The target is a DUF1599 domain-containing protein from Listeria, or possibly one domain of it: MSVDLDKLVTVAAKAGRDAPKTFEQQLEAISAELVDLLGRKNRNYGASFDRQMSEYGLPASLIRMDDKLSRLKALSTNEVADEVGESIDDTLLDLAGYALMTLRYLRGNGT

The starting design is an 82-residue minibinder: SRKDSKAIYGGGFTLTELIDIKDYLLVQVDEIVNKGASLETVQINIMLGEALKERASKDNTVLQTVLDKLLKILKKEEKKLQ

Predicted starting complex, target first:
């Protein structure tokens, strides 16, 4: 079998990008992006989230999520210009990230 | 643009490109299982899946888990054809 792997990967990337994706594929892609983002943030910032949760409880996370929600509301009403593009996308991922980290904390530390 | 989605992984691929390749592989696996395929086709897709696992971050357990499942199916199909 003679296969140009670089060509195969390039063709596969284009075909995957262009093809219709199922609901589950769409969520799997976002989940993979979210796990990657949160993993890098955890390695860079360590236990800061867990420390804040242990000291202040759920309100620590709720303040962060409320900030993200407020930003989304402002962007959706055109009250602020989107100067960097995709800031709605980034803000939604951050909001989802806080919810996921909160859930992980509560499940891992139990009450 | 999201900076994290533009990070470069093994072989010069972004995470978005790796996910697109995984989605292509998922379609190929579905077709192989439901419609059958030649041994050569199965083996090419095994090579693609293994190449993708090598290039993706080992810490991205969501992507790595999906690739492991797809490769397990492909290797089962390969054994049936050998």
């Amino acid at each position: 079998m003679s296969v140009d792997l670089d060509k195969l990967v390039t063709v596969a990337a284009k075909a995957g990008r262009d093809a219709p994706k199922t609901f589950e594929q769409q969520l799997e892609a976002i989940s993979a992006e979210l796990v990657d983002l949160l993993g890098r943030k955890n390695r860079n910032y360590g236990a800061s989230f867990d420390r804040q949760m242990s000291e202040y409880g759920l309100p620590a996370s709720l303040i962060r999520m409320d900030d993200k929600l407020s930003r989304l509301k402002a962007l959706s009403t055109n009250e602020v210009a989107d100067e960097v593009g995709e800031s709605i996308d980034d803000t939604l991922l951050d909001l989802a990230g806080y919810a996921l980290m909160t859930l992980r904390y509560l499940r891992g530390n139990g009450t | 643009s999201r900076k994290d989605s533009k990070a470069i992984y093994g072989g010069g691929f972004t995470l978005t490109e790796l996910i697109d390749i995984k989605d292509y592989l998922l379609v190929q696996v579905d077709e192989i299982v439901n419609k059958g395929a030649s041994l050569e086709t199965v083996q090419i897709n095994i090579m693609l899946g293994e190449a993708l696992k090598e290039r993706a971050s080992k810490d991205n357990t969501v992507l790595q888990t999906v690739l492991d499942k797809l490769l397990k199916i492909l290797k089962k199909e390969e054994k049936k054809l050998q």

The site is mostly helical. One stretch of the target offers nonpolar side chains (Leu5, Leu8 and Val9) followed by small residues (Ala12, Ala13, Ala15 and Gly16). A more polar stretch runs from its loop residue Lys21 through Gln25, Glu28, Glu33 and Asp36 to Arg40. The binder meets these surfaces with three helices and its loops.

All structures and effects on binding described here come from computation, not measurement. Each candidate is built on the best design so far, called the template, and compared with it.

## Candidate 1: Arg2Lys

Binder Arg2 sits in the N-terminal loop and rests against target Asp90. Changing it to lysine is predicted to leave binding about the same. The lysine makes a backbone hydrogen bond with that aspartate and keeps the positive charge, which may be why the swap matters little. The starting design remains the template.

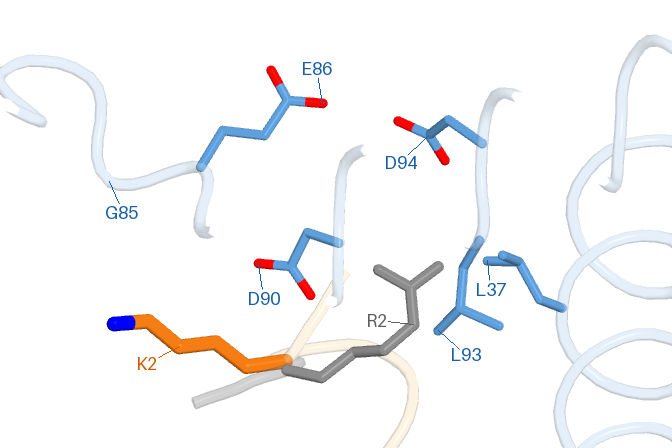
Arg2Lys with target residues including Asp90, showing the old side chain in gray, the new one in orange and the target's residues in blue. In every panel, a dashed line is a polar contact in that particular model; the discussion ignores those that don't recur across predictions.

## Candidate 2: Ser1Lys + Asn60Trp

Both mutations fall in binder loops: Ser1 only grazes target Asp90, while Asn60 hydrogen-bonds to the backbone of target Ala32. The pair is predicted to weaken binding and is dropped. The variant cannot be placed reliably on the target, so its contacts are unknown. A bulky tryptophan may be unable to reproduce the asparagine's hydrogen bond, though the lysine could also contribute.

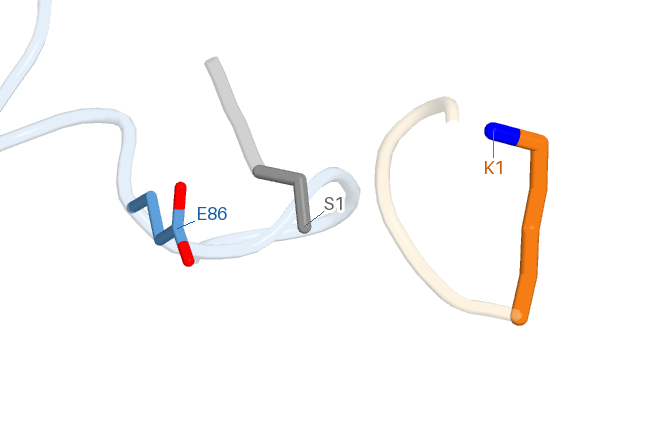
Ser1Lys near target Glu86, with the variant laid onto the template's pose.

## Candidate 3: Phe13Ile + Asp23Gln

The binder's loop residue Phe13 lies against target Val9. Its Asp23, in helix 1, touches target Gln25 and forms a salt bridge with target Lys21. Together the mutations are predicted to impair binding, and the template stays. No dependable bound structure emerges. Losing the aromatic ring, the negative charge or both could account for the result.

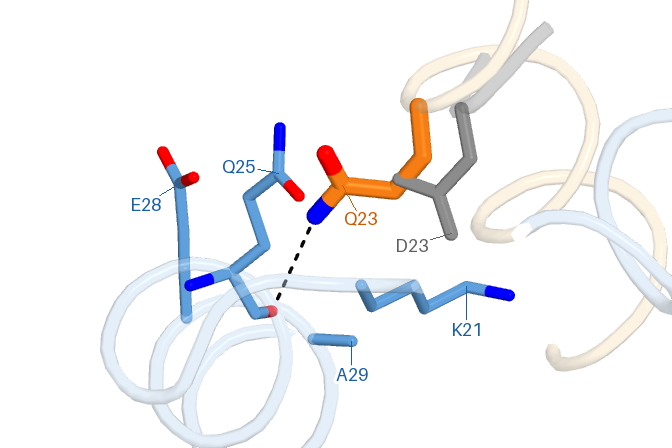
Asp23Gln with target Lys21, Gln25, Glu28 and Ala29.

## Candidate 4: Asp4Phe + Asp20Ser

Binder Asp4, in the opening loop, contacts target Arg40. Binder Asp20, in helix 1, covers target Ala13, Gly16 and Arg17 and pairs with the charge of target Lys21. Replacing both is predicted to weaken binding, so neither mutation is kept. The binder's placement becomes uncertain. Removing two acids near basic target residues may be costly, but their individual effects cannot be separated.

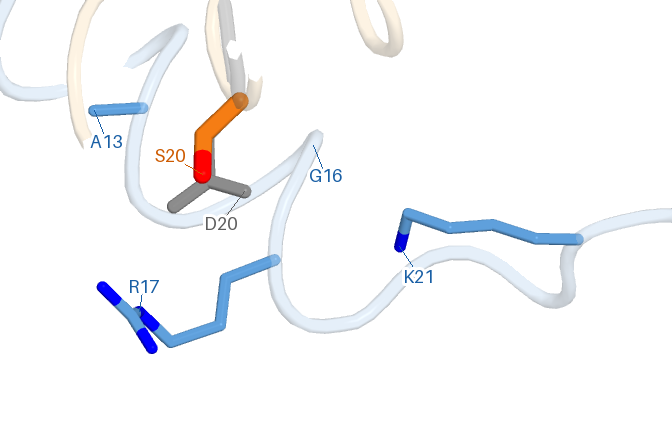
Asp20Ser with target Ala13, Gly16, Arg17 and Lys21.

## Candidate 5: Ile44Tyr

In the binder's helix 2, Ile44 nestles among target Met1, Val3 and Leu8. Tyrosine here is predicted to impair binding, and the template keeps its isoleucine. The modelled complex is too uncertain to show new contacts, but a long ring with a polar tip plausibly fits this nonpolar cluster less well than a compact aliphatic side chain.

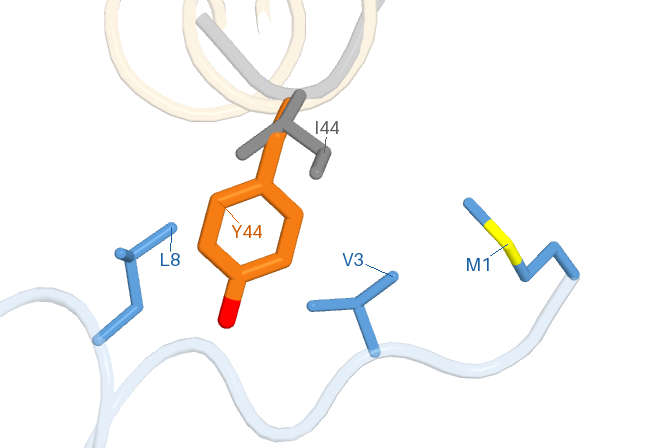
Ile44Tyr beside target Met1, Val3 and Leu8.

## Candidate 6: Arg2Lys + Glu40Lys

Binder Arg2 touches target Asp90, and binder Glu40, in helix 2, touches target Met1. With lysine at both positions, predicted binding is essentially unchanged. Neither lysine holds a lasting contact with the target, which suggests that the original contacts contribute little. The template stays as it is.

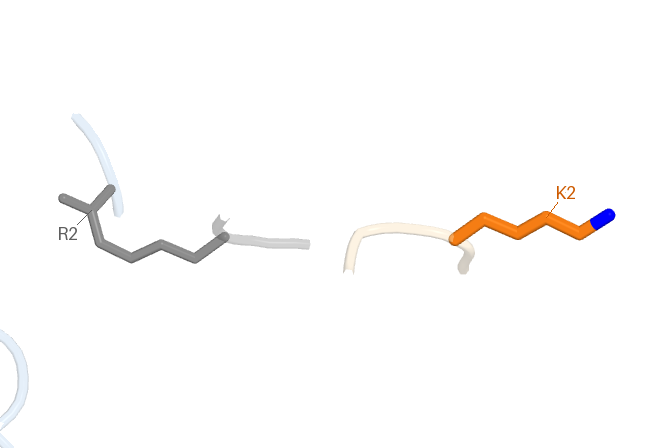
Arg2Lys with the template laid onto the new pose and no target residue close enough to draw.

## Candidate 7: Ile21Ala

Ile21, on the binder's helix 1, faces target Val9, Ala12 and Ala13. Shortening it to alanine is predicted to strengthen binding greatly, and this candidate becomes the template.

The alanine still touches both target alanines but no longer reaches the valine. Elsewhere, binder Phe13 gains target Asp6 and Thr10, and binder Leu52 picks up target Val9, while binder Ile44 loses target Met1. A likely reading is that isoleucine props the surfaces apart, whereas a methyl group lets neighboring residues settle onto the target. Alanine also favors helical structure, which may help.

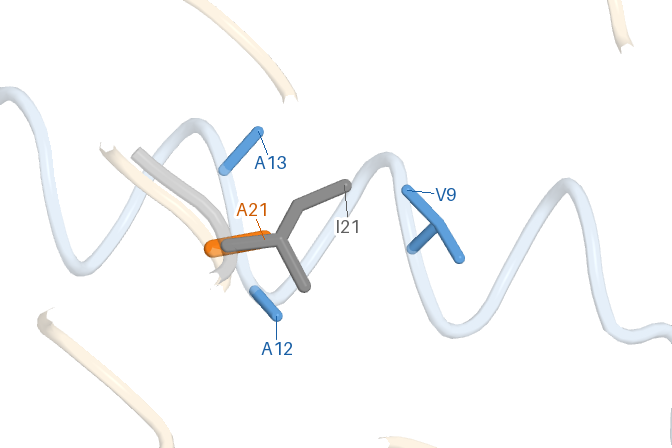
Ile21Ala facing target Val9, Ala12 and Ala13.

## Candidate 8: Tyr24Phe

Binder Tyr24, a turn further along helix 1, lies over target Ala12 and Ala15. Removing its hydroxyl makes no clear difference to predicted binding, so the template is retained. Phenylalanine covers the same alanines, suggesting that the ring does the packing. A salt bridge also appears between binder Asp4 and target Arg40, without evident benefit.

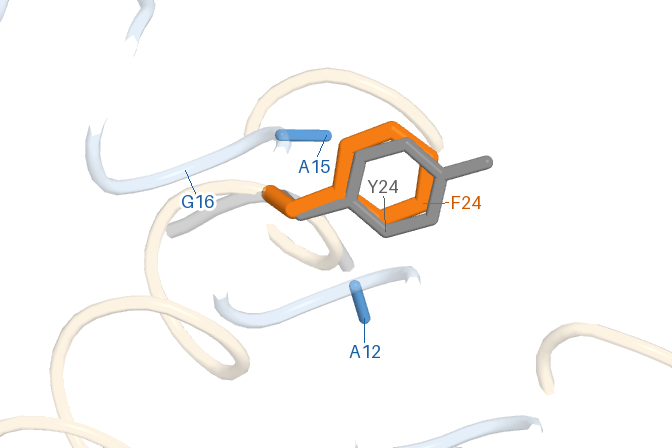
Tyr24Phe with target Ala12, Ala15 and Gly16.

## Candidate 9: Gly49Ala

Gly49 belongs to the binder's helix 2 and has no consistent contact with the target. The mutation to alanine is predicted to be neutral for binding and is not carried forward. Alanine makes no regular contact either, so any stability it lends the helix seems to have little effect on the interface.

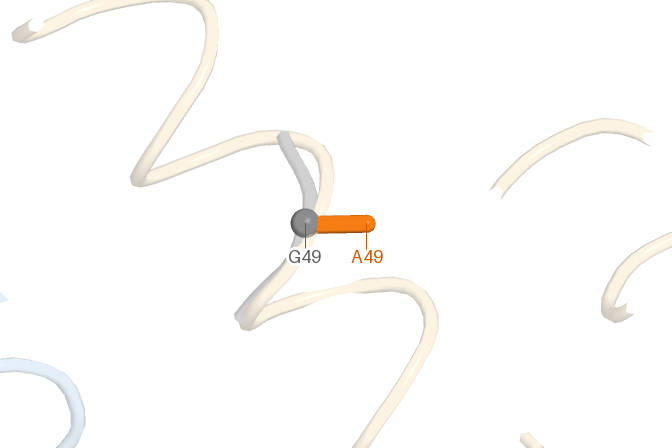
Gly49Ala, with no target residue near enough to show.

## Candidate 10: Asp20His

Binder Asp20 lies against target Ala13, Gly16 and Arg17 and forms a salt bridge with target Lys21. With histidine in its place, binding is expected to stay about level, and the template is unchanged.

Histidine keeps the packing but loses the salt bridge. Binder Lys22 also loses its bridge to target Glu28, and binder Asp23 its contact with target Gln25. Covering this patch may matter more than carrying a negative charge, or the ring may compensate for what is lost.

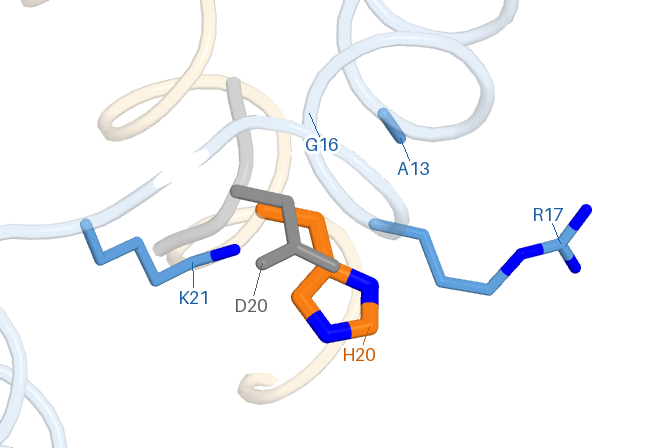
Asp20His against target Ala13, Gly16, Arg17 and Lys21.

## Candidate 11: Arg2Lys

This mutation returns on the template carrying Ile21Ala, where binder Arg2 only brushes target Asp90. Once again, predicted binding hardly moves, and arginine stays. The lysine skims target Gly85 and Glu86 instead. Such shifting, light contacts are consistent with a loosely held end of the chain.

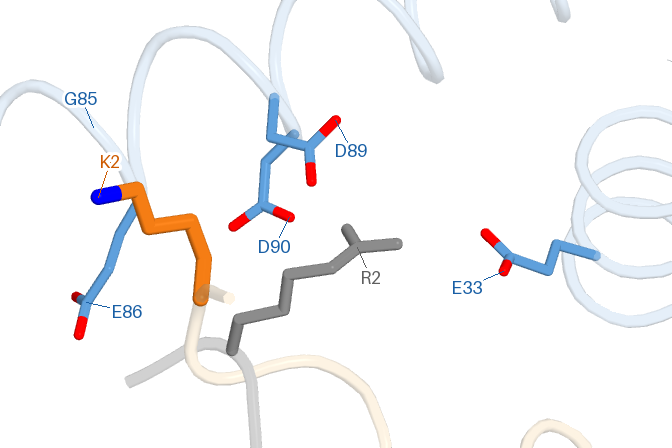
Arg2Lys with target Glu33, Gly85, Glu86, Asp89 and Asp90.

## Candidate 12: Ala21Tyr

Binder Ala21 sits against target Ala12 and Ala13. Tyrosine at this position is predicted to impair binding severely, so the alanine is kept. No trustworthy placement of the binder results. With alanine ranking well above both isoleucine and tyrosine, the simplest inference is that there is little room where these helices meet.

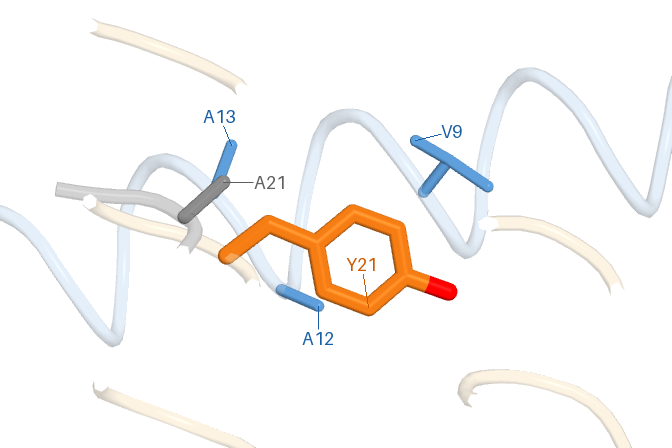
Ala21Tyr facing target Val9, Ala12 and Ala13.

## Candidate 13: Val66Thr

In the binder's helix 3, Val66 leans on target Glu28. Threonine is predicted to improve binding and joins Ile21Ala in the template.

The new residue preserves the packing and adds a hydrogen bond to the glutamate. Threonine has nearly the shape of valine, with a hydroxyl replacing one methyl, so it probably offers the carboxylate a polar partner without disturbing the fit. The binder's opening loop also gains contacts, through Arg2 with target Asp90 and through Asp4 with target Arg40.

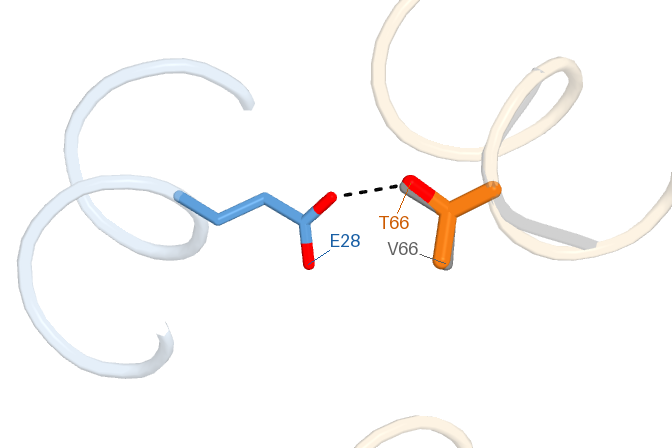
Val66Thr next to target Glu28.

## Candidate 14: Asp23Phe

Binder Asp23 touches target Lys21 and Gln25 and forms a salt bridge with the lysine, though it also lies near the like charge of target Glu28. Phenylalanine is predicted to weaken binding sharply and is not adopted.

The ring touches the same two residues plus target Ala29, but cannot form the salt bridge. Binder Asp20 loses its own bridge to target Lys21, and binder Ile19 loses target Ala32. Leaving the lysine without either acidic partner probably costs more than the added packing returns. That fits candidate 3, which also removes this charge, although alongside another mutation.

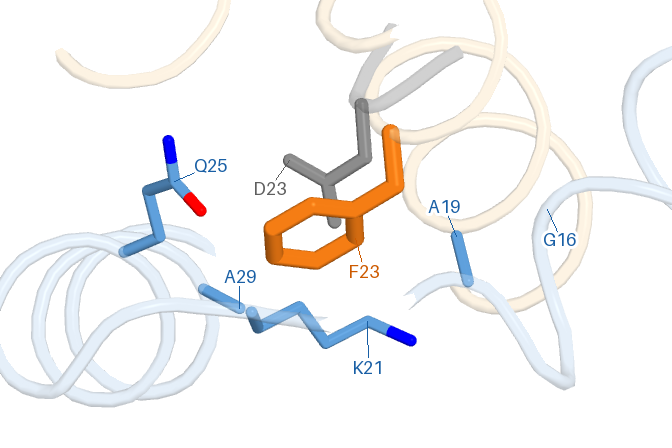
Asp23Phe among target Gly16, Ala19, Lys21, Gln25 and Ala29.

## Candidate 15: Ser1Asn

In the current template, binder Ser1 makes no persistent contact with the target. Asparagine is predicted to have little effect on binding, and serine is retained. The new residue lightly touches target Gly85 and Asp90, while binder Arg2 gains salt bridges to target Glu33 and Asp89. The contacts alone do not explain why these gains bring no benefit.

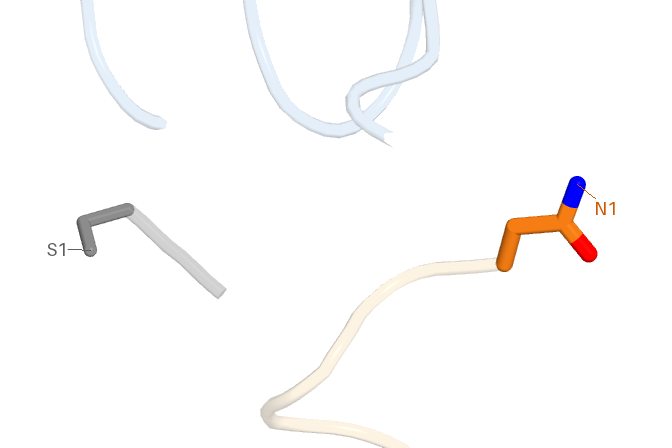
Ser1Asn with the template laid onto the new pose and no target residue within drawing range.

## Candidate 16: Leu26Glu + Val27Asn

These neighbors on the binder's helix 1 both face target Gln25, Leu26 resting against it and Val27 just reaching it. The double mutation is predicted to strengthen binding, and the candidate becomes the template.

Both new residues hydrogen-bond to the glutamine, whose amide probably suits polar partners better than hydrocarbon ones. This apparently outweighs placing binder Glu26 near the like charge of target Glu28. Binder Val62 also gains contact with that target glutamate, while binder Asp4 stops packing against target Arg40. Neither mutation is tested alone, so the credit belongs to the pair.

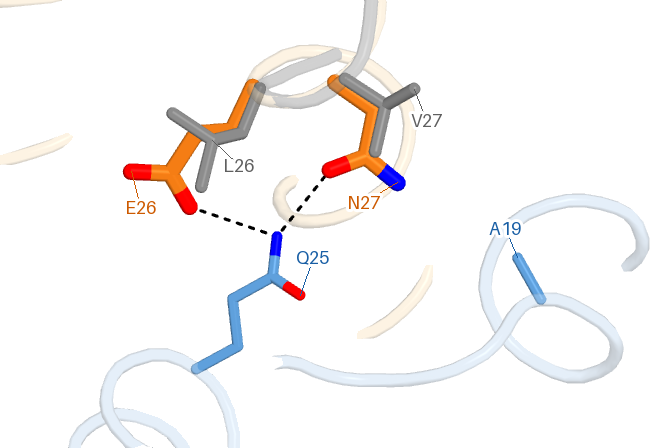
Leu26Glu + Val27Asn with target Ala19 and Gln25.

## What this target wants from a binder

The best design overall is candidate 16: SRKDSKAIYGGGFTLTELIDAKDYLENQVDEIVNKGASLETVQINIMLGEALKERASKDNTVLQTTLDKLLKILKKEEKKLQ

It carries Ile21Ala + Leu26Glu + Val27Asn + Val66Thr. Its interface is modelled with confidence, and it is predicted to bind far better than the starting design.

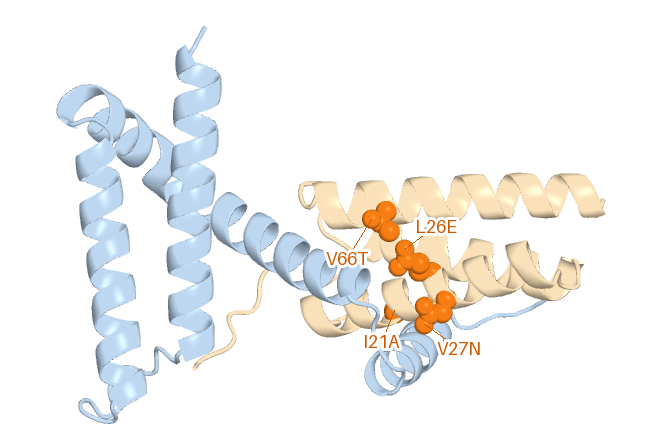
The whole final complex, with the target in pale blue, the binder in pale orange and side chains that differ from the start as orange spheres.

On the target's nonpolar stretch, the predictions favor a close fit. Binder position 21 does best with a small alanine against target Ala12 and Ala13, while either tyrosine or phenylalanine serves at binder position 24. Around them, the binder's Phe13, Ile44, Met47, Leu48, Ala51 and Leu52 cover the target's Val3, Leu5, Leu8 and Val9. Of that group only Ile44 is varied alone, and it is preferred to tyrosine.

On the polar stretch, the predictions favor matched partners: aspartate at binder position 23 for target Lys21, hydrogen-bonding side chains at 26 and 27 for target Gln25, and threonine at 66 for target Glu28. Binder position 20 accepts histidine as well as aspartate. The binder's Leu15, Ile19, Asn60 and Val62 extend the modelled interface, and its Lys22 and Arg55 form salt bridges with target Glu28 and Asp6, though none of these is tested on its own.

The predictions argue against bulk at binder position 21, tyrosine at 44 and trading the charge at 23 for a hydrophobic ring. The mutations tried at binder positions 1, 2, 40 and 49 offer no predicted gain, even where new contacts appear.